Scientist: Which surface of the target does this nanobody cover? The target is the ribosomal processing cysteine protease Prp from an Oscillospiraceae bacterium.

Target: MITAVFYKKGSDFSGFRVSGHAGYDDHGFDIVCASVSSAVELTADLITDSFKFKAETEVADNAVTLKIAEISEENQKTASKIIEGLKVHLDFLGKSFERTIKTKISEV

Starting nanobody: DVQLVESGGGLVQPGGSLRLSCAASESIFSFGIMAWYRQGPGEQRELVAVIFFSGRTSYADSVKGRFTISRDNAKNMVYLLMSNLRPEDTAVYYCNRLWYDPWGQGTQVTVSS

Colleague: It covers a helical face bearing acidic side chains, plus neighbouring strands and loops. Every structure and change in binding here is predicted rather than measured. Numbering is sequential along each chain, not an antibody scheme.

Scientist: Each step alters the incumbent, the best nanobody so far. What about I to M at position 28, I to Q at 33 and S to T at 58?

Colleague: They are expected to hurt badly. Binder I33 touched target S37 and E41, and binder S58 met target V59. No reliable pose emerges to show what changes.

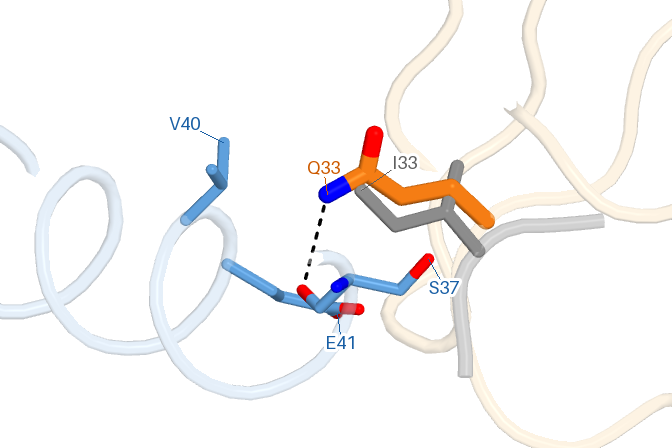
I to Q at position 33 near target S37, V40 and E41, with the old side chain gray, the new orange and the target blue. Only one of the repeated predictions is pictured each time, with dashes for its possible hydrogen bonds; the text goes by what most predictions agree on, which may be fewer bonds.

Scientist: And I to L at position 28, F to M at 31 and F to N at 53?

Colleague: These are expected to hurt. Binder N53 keeps the backbone hydrogen bond to target E41, but the first binding loop, CDR1, loses its packing against target G28 and A34.

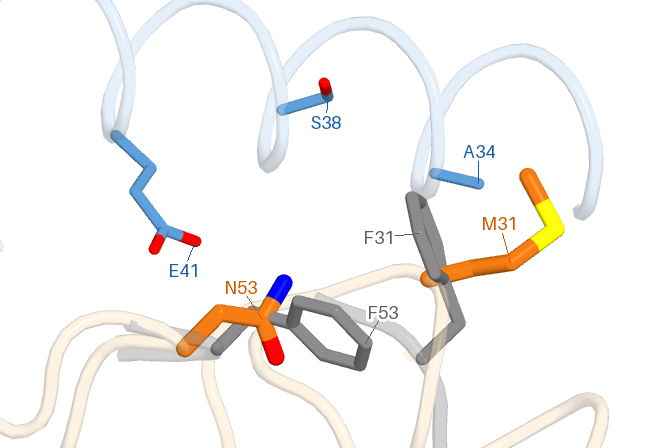
F to N at position 53 and F to M at 31, near target A34, S38 and E41.

Scientist: F to W at position 52, S to T at 58, W to F at 99 and D to N at 101?

Colleague: Little change is expected, so the start stays. Binder W52 reaches target V59 and V64, perhaps offsetting position 99's lost hydrogen bonds to target A22 and N62.

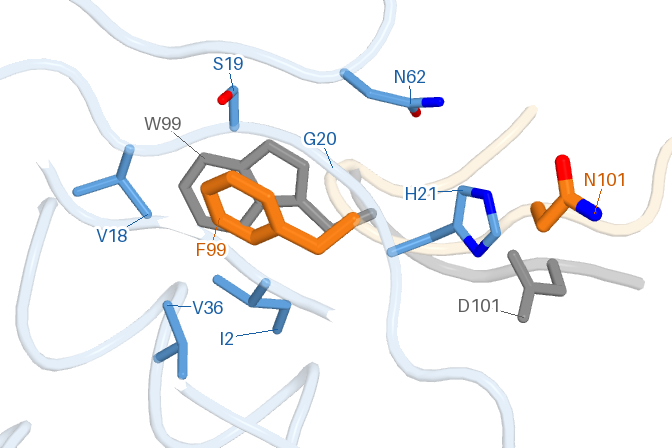
W to F at position 99 and D to N at 101, near target V18 and H21.

Scientist: F to W at position 53, Y to Q at 100 and D to E at 101?

Colleague: This set is expected to help and becomes the incumbent. Binder Q100 lies against target C33 and A34, and binder E101 bonds to the backbone of target G23. Other hydrogen bonds vanish, so the contacts don't clearly explain the gain.

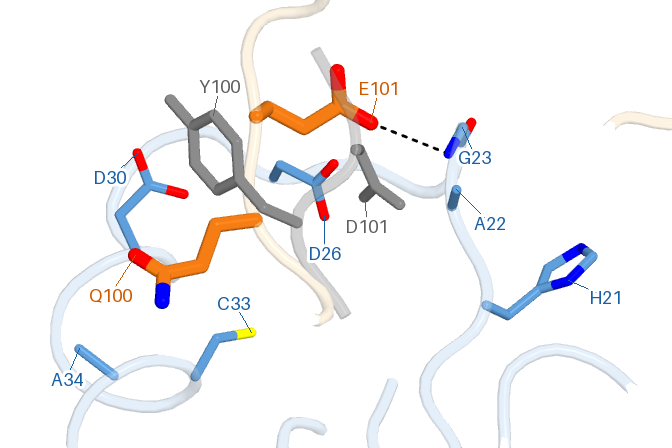
Y to Q at position 100 and D to E at 101, near target G23, C33 and A34.

Scientist: I to R at position 33, F to N at 52, W to H at 53 and E to L at 101?

Colleague: They are expected to hurt greatly, leaving no dependable pose. Removing the binder's F52 ring from target E41 and A44 may contribute.

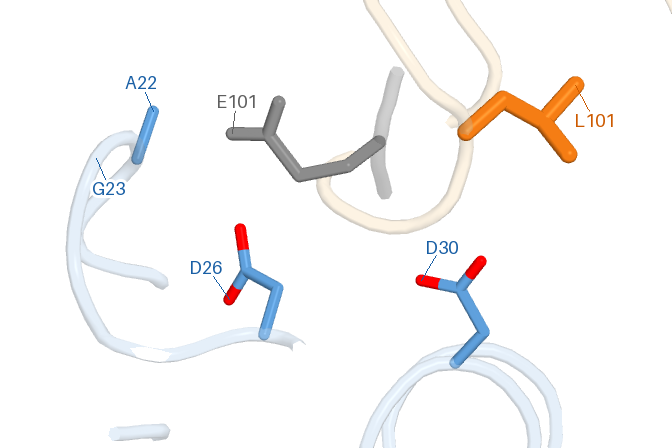
E to L at position 101, overlaid on the incumbent's pose near target G23 and D26.

Scientist: G to N at position 32, S to R at 54, L to F at 98 and Q to W at 100?

Colleague: Together they are expected to help, and all carry forward. In a shifted pose, binder N32 bonds to target A34's backbone, and binder W100 moves to target F29. Binder R54 turns a hydrogen bond with target D45 into a salt bridge. Binder F98 settles against target V59, N62, A63 and V64, where leucine made little contact. Charge pairing and fuller packing may both contribute.

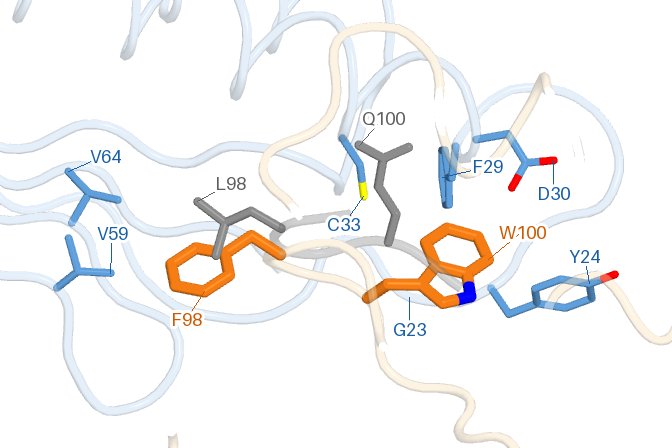
Q to W at position 100 and L to F at 98, near target F29, V59 and V64.

Scientist: I to Q at position 33, F to M at 52 and E to M at 101?

Colleague: Those are expected to hurt severely. The old side chains met target S37, V59 and H21 respectively, but their successors cannot be placed reliably.

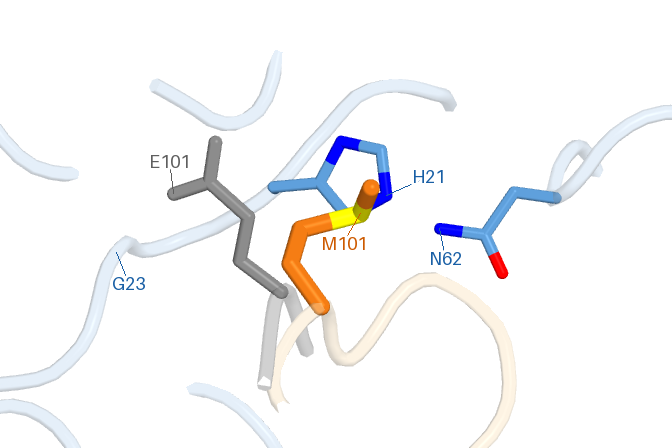
E to M at position 101, overlaid on the incumbent's pose near target H21.

Scientist: V to N at position 50, F to W at 52 and F to Y at 98?

Colleague: That is expected to hurt. All three positions lose their packing against target V59, whose nonpolar side chain probably suits the old residues better.

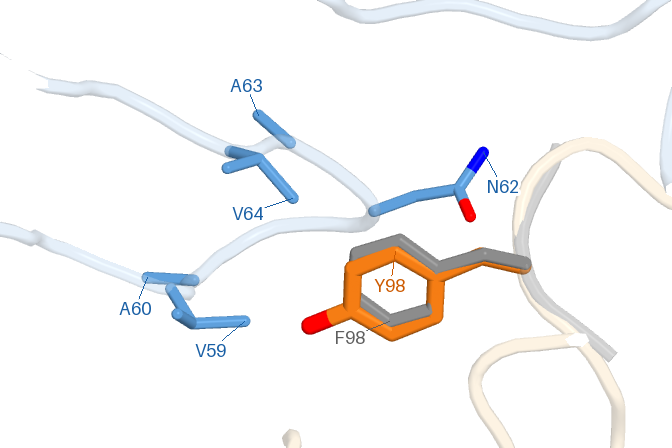
F to Y at position 98, near target V59, A63 and V64.

Scientist: F to M at position 31, I to V at 33, F to H at 52 and W to G at 53?

Colleague: The combination is expected to hurt considerably. Binder V33 only grazes target S37, and binder H52 and G53 scarcely reach target E41, suggesting a looser fit along the helix.

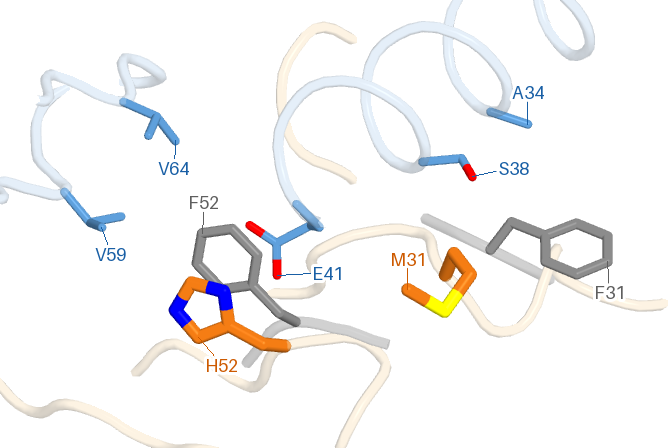
F to H at position 52 and F to M at 31, near target S38, E41 and V59.

Scientist: F to G at position 31, W to S at 53 and E to G at 101?

Colleague: These are expected to help, giving a new incumbent. Binder S53 adds a hydrogen bond to target E41, a natural pairing of hydroxyl and carboxylate. Binder F31 had little contact to lose, while position 101 lets go of target H21. The pose shifts, and framework R45 and L47 gain backbone hydrogen bonds to target N62. Less bulk may allow that repositioning.

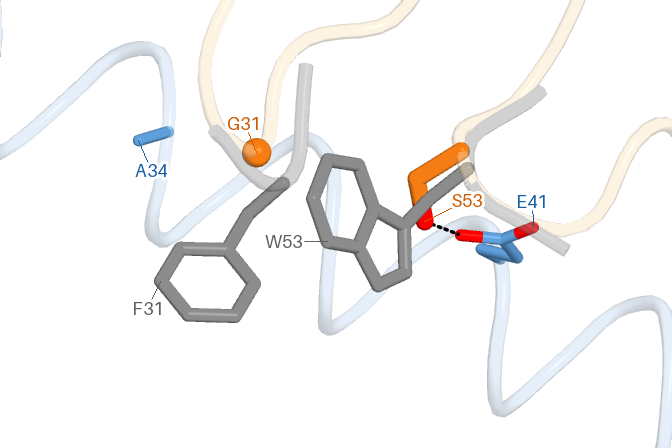
F to G at position 31 and W to S at 53, near target A34 and E41.

Scientist: N to Y at position 32, I to S at 33, W to Y at 100 and G to M at 101?

Colleague: They are expected to hurt substantially. Binder Y32 loses the bond to target A34, and binder Y100 trades target H21 and A22 for D30. Binder M101 picks up H21, apparently without compensating.

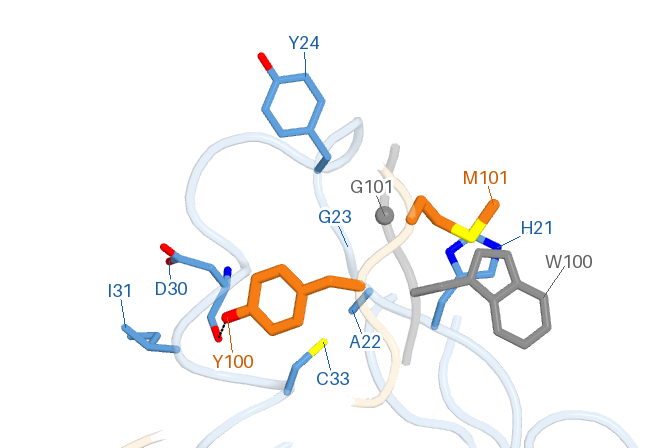
W to Y at position 100 and G to M at 101, near target H21, A22 and D30.

Scientist: S to N at position 27, R to H at 54, Y to W at 59 and G to S at 101?

Colleague: This step is expected to hurt badly. Binder H54 offers target D45 a hydrogen bond instead of a salt bridge, and the framework's backbone bonds to target N62 disappear. That seemingly outweighs binder S101's new bonds to target A22.

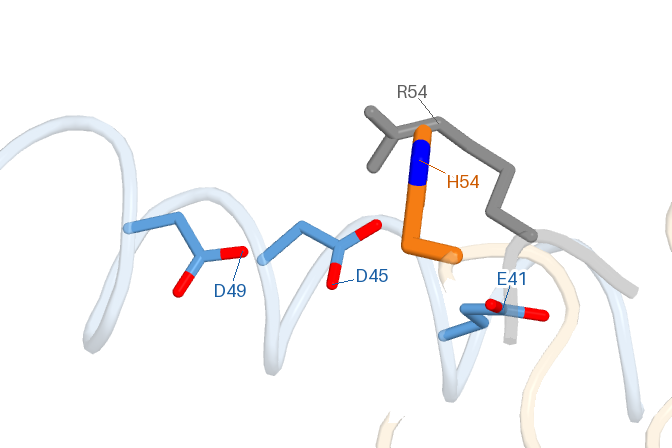
R to H at position 54, near target E41, D45 and D49.

Scientist: N to L at position 32, F to H at 52 and G to I at 101?

Colleague: These are expected to hurt sharply, with no trustworthy pose. Leucine cannot reproduce asparagine's side-chain bond to target A34, which may be part of the cost.

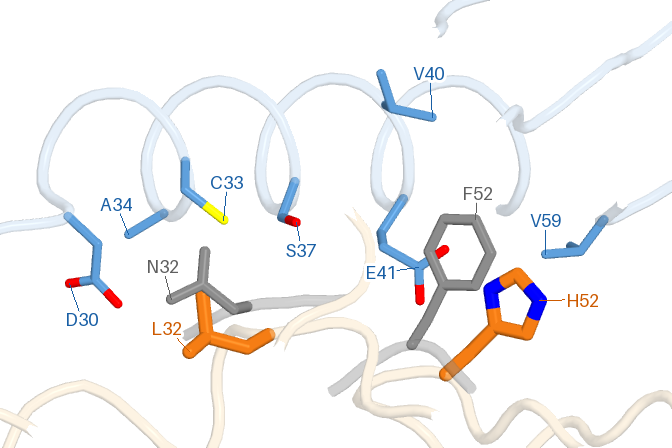
N to L at position 32 and F to H at 52, near target A34, V40 and E41.

Scientist: I to Q at position 33, W to Y at 100 and G to Q at 101?

Colleague: The trio is expected to hurt greatly. Binder I33 held target S37, and binder W100 held target H21 and A22. The new arrangement is too uncertain to interpret.

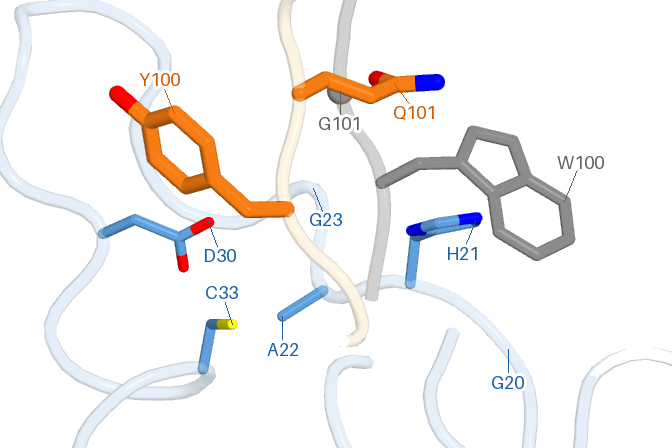
W to Y at position 100 and G to Q at 101, near target H21 and A22.

Scientist: G to Y at position 31, I to V at 33 and G to R at 101?

Colleague: They are expected to hurt a great deal. Binder R101 gains a hydrogen bond to target H21, but the pose moves, breaking backbone bonds with target A34 and N62. The incumbent's pose may depend on the room its glycines leave.

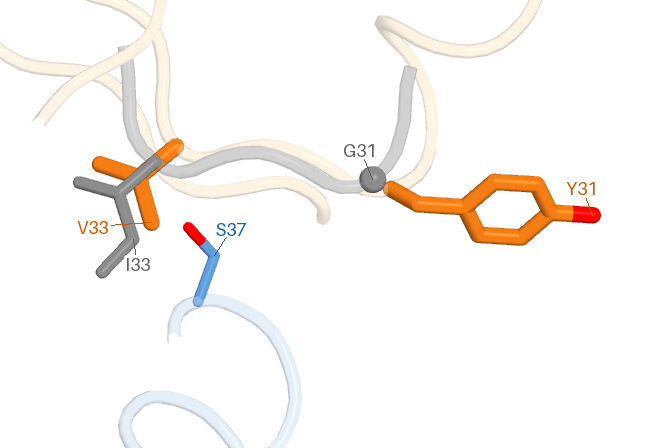
G to Y at position 31 and I to V at 33, near target S37.

Scientist: S to G at position 27, N to R at 32, Y to W at 59 and R to F at 97?

Colleague: Together they are expected to hurt heavily. Binder R32 takes over the salt bridge to target D30, while binder F97 makes no lasting contact. Backbone bonds to target S37 and N62 go as the pose shifts, so preserving the charge pair seems insufficient.

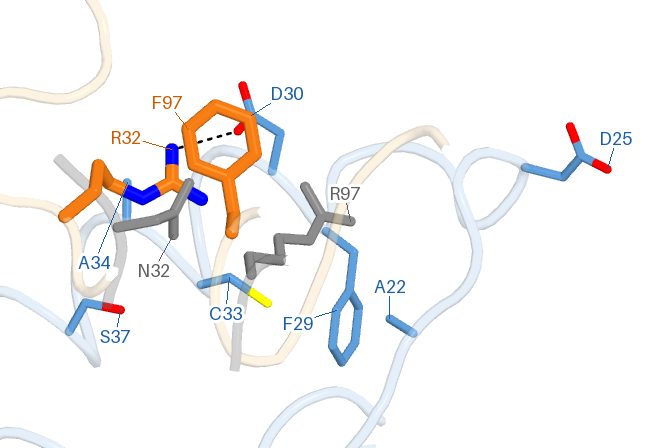
N to R at position 32 and R to F at 97, near target D30, C33 and A34.

Scientist: S to K at position 27, R to T at 54, Y to W at 59 and F to H at 98?

Colleague: That is expected to hurt severely, and the pose is unresolved. Plausible costs are losing the charge opposite target D45 and putting a polar ring beside target V18 and V64.

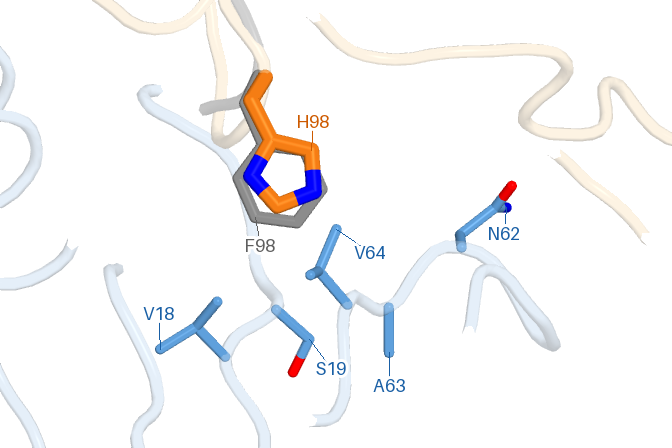
F to H at position 98, overlaid on the incumbent's pose near target V18 and V64.

Scientist: I to Y at position 33, Y to N at 59 and F to Y at 98?

Colleague: These replacements are expected to hurt badly. The tyrosines might crowd target S37 and V64, where the old residues fitted, though without a credible pose that is conjecture.

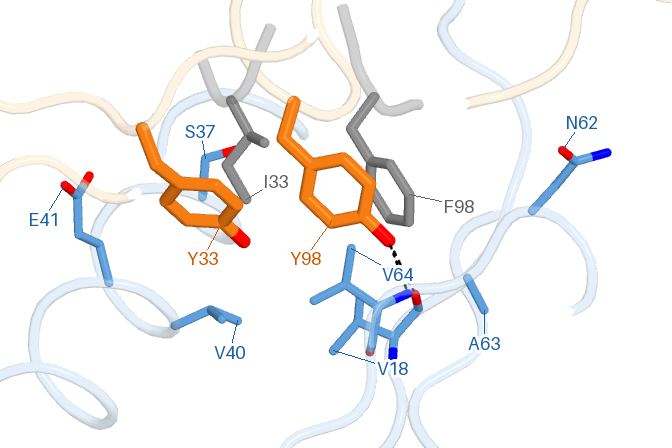
F to Y at position 98 and I to Y at 33, near target S37 and V64.

Scientist: S to G at position 53, R to H at 54 and P to M at 102?

Colleague: They are expected to hurt greatly. No pose is convincing, perhaps because the hydroxyl facing target E41 and the arginine facing target D45 are both gone.

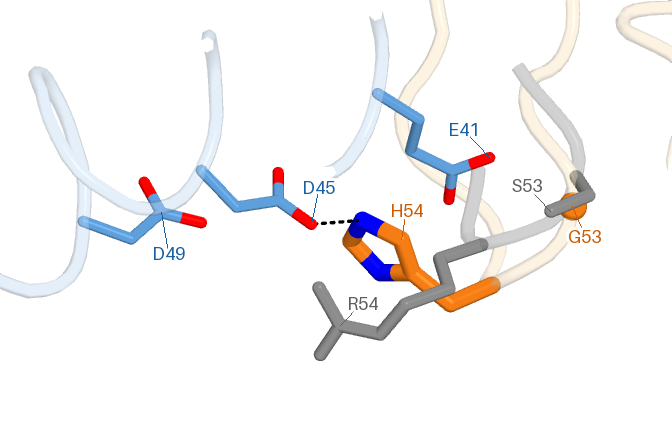
R to H at position 54 and S to G at 53, near target E41 and D45.

Scientist: Which design comes out best?

Colleague: The incumbent, predicted to bind far better than the start. It carries the replacements G31, N32, S53, R54, F98, W100 and G101.

Its sequence: DVQLVESGGGLVQPGGSLRLSCAASESIFSGNIMAWYRQGPGEQRELVAVIFSRGRTSYADSVKGRFTISRDNAKNMVYLLMSNLRPEDTAVYYCNRFWWGPWGQGTQVTVSS

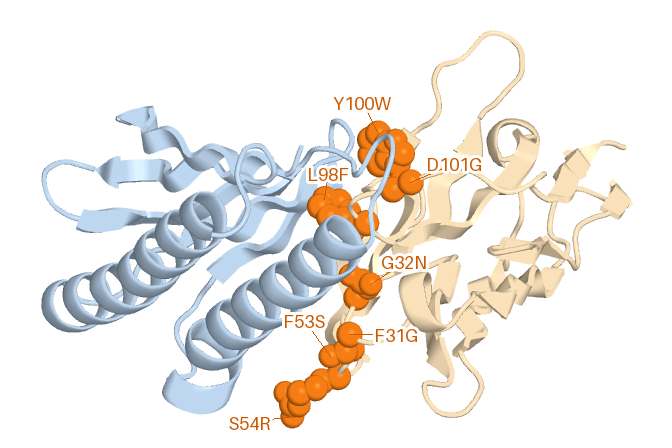
The final complex, with the target pale blue, the binder pale orange and changed side chains as orange spheres.

Scientist: So what does this target want?

Colleague: The predictions favor arginines facing its acids: binder R54 and R56 at target D45, R56 also at D49, and binder R97 at target D30. They favor aromatic rings too, with binder F52 on target V40 and E41, binder F98 and W99 around target V18, and binder W100 on target H21. Compact polar residues, binder N32 and S53, supply hydrogen bonds to target A34 and E41. Binder I33 rests on target S37, and the framework backbone holds target N62.

They disfavor sets that replace binder I33, make positions 52 or 98 polar, remove R54 or R97, or enlarge the glycines at 31 and 101. Because the replacements came in groups, each of these preferences remains an inference.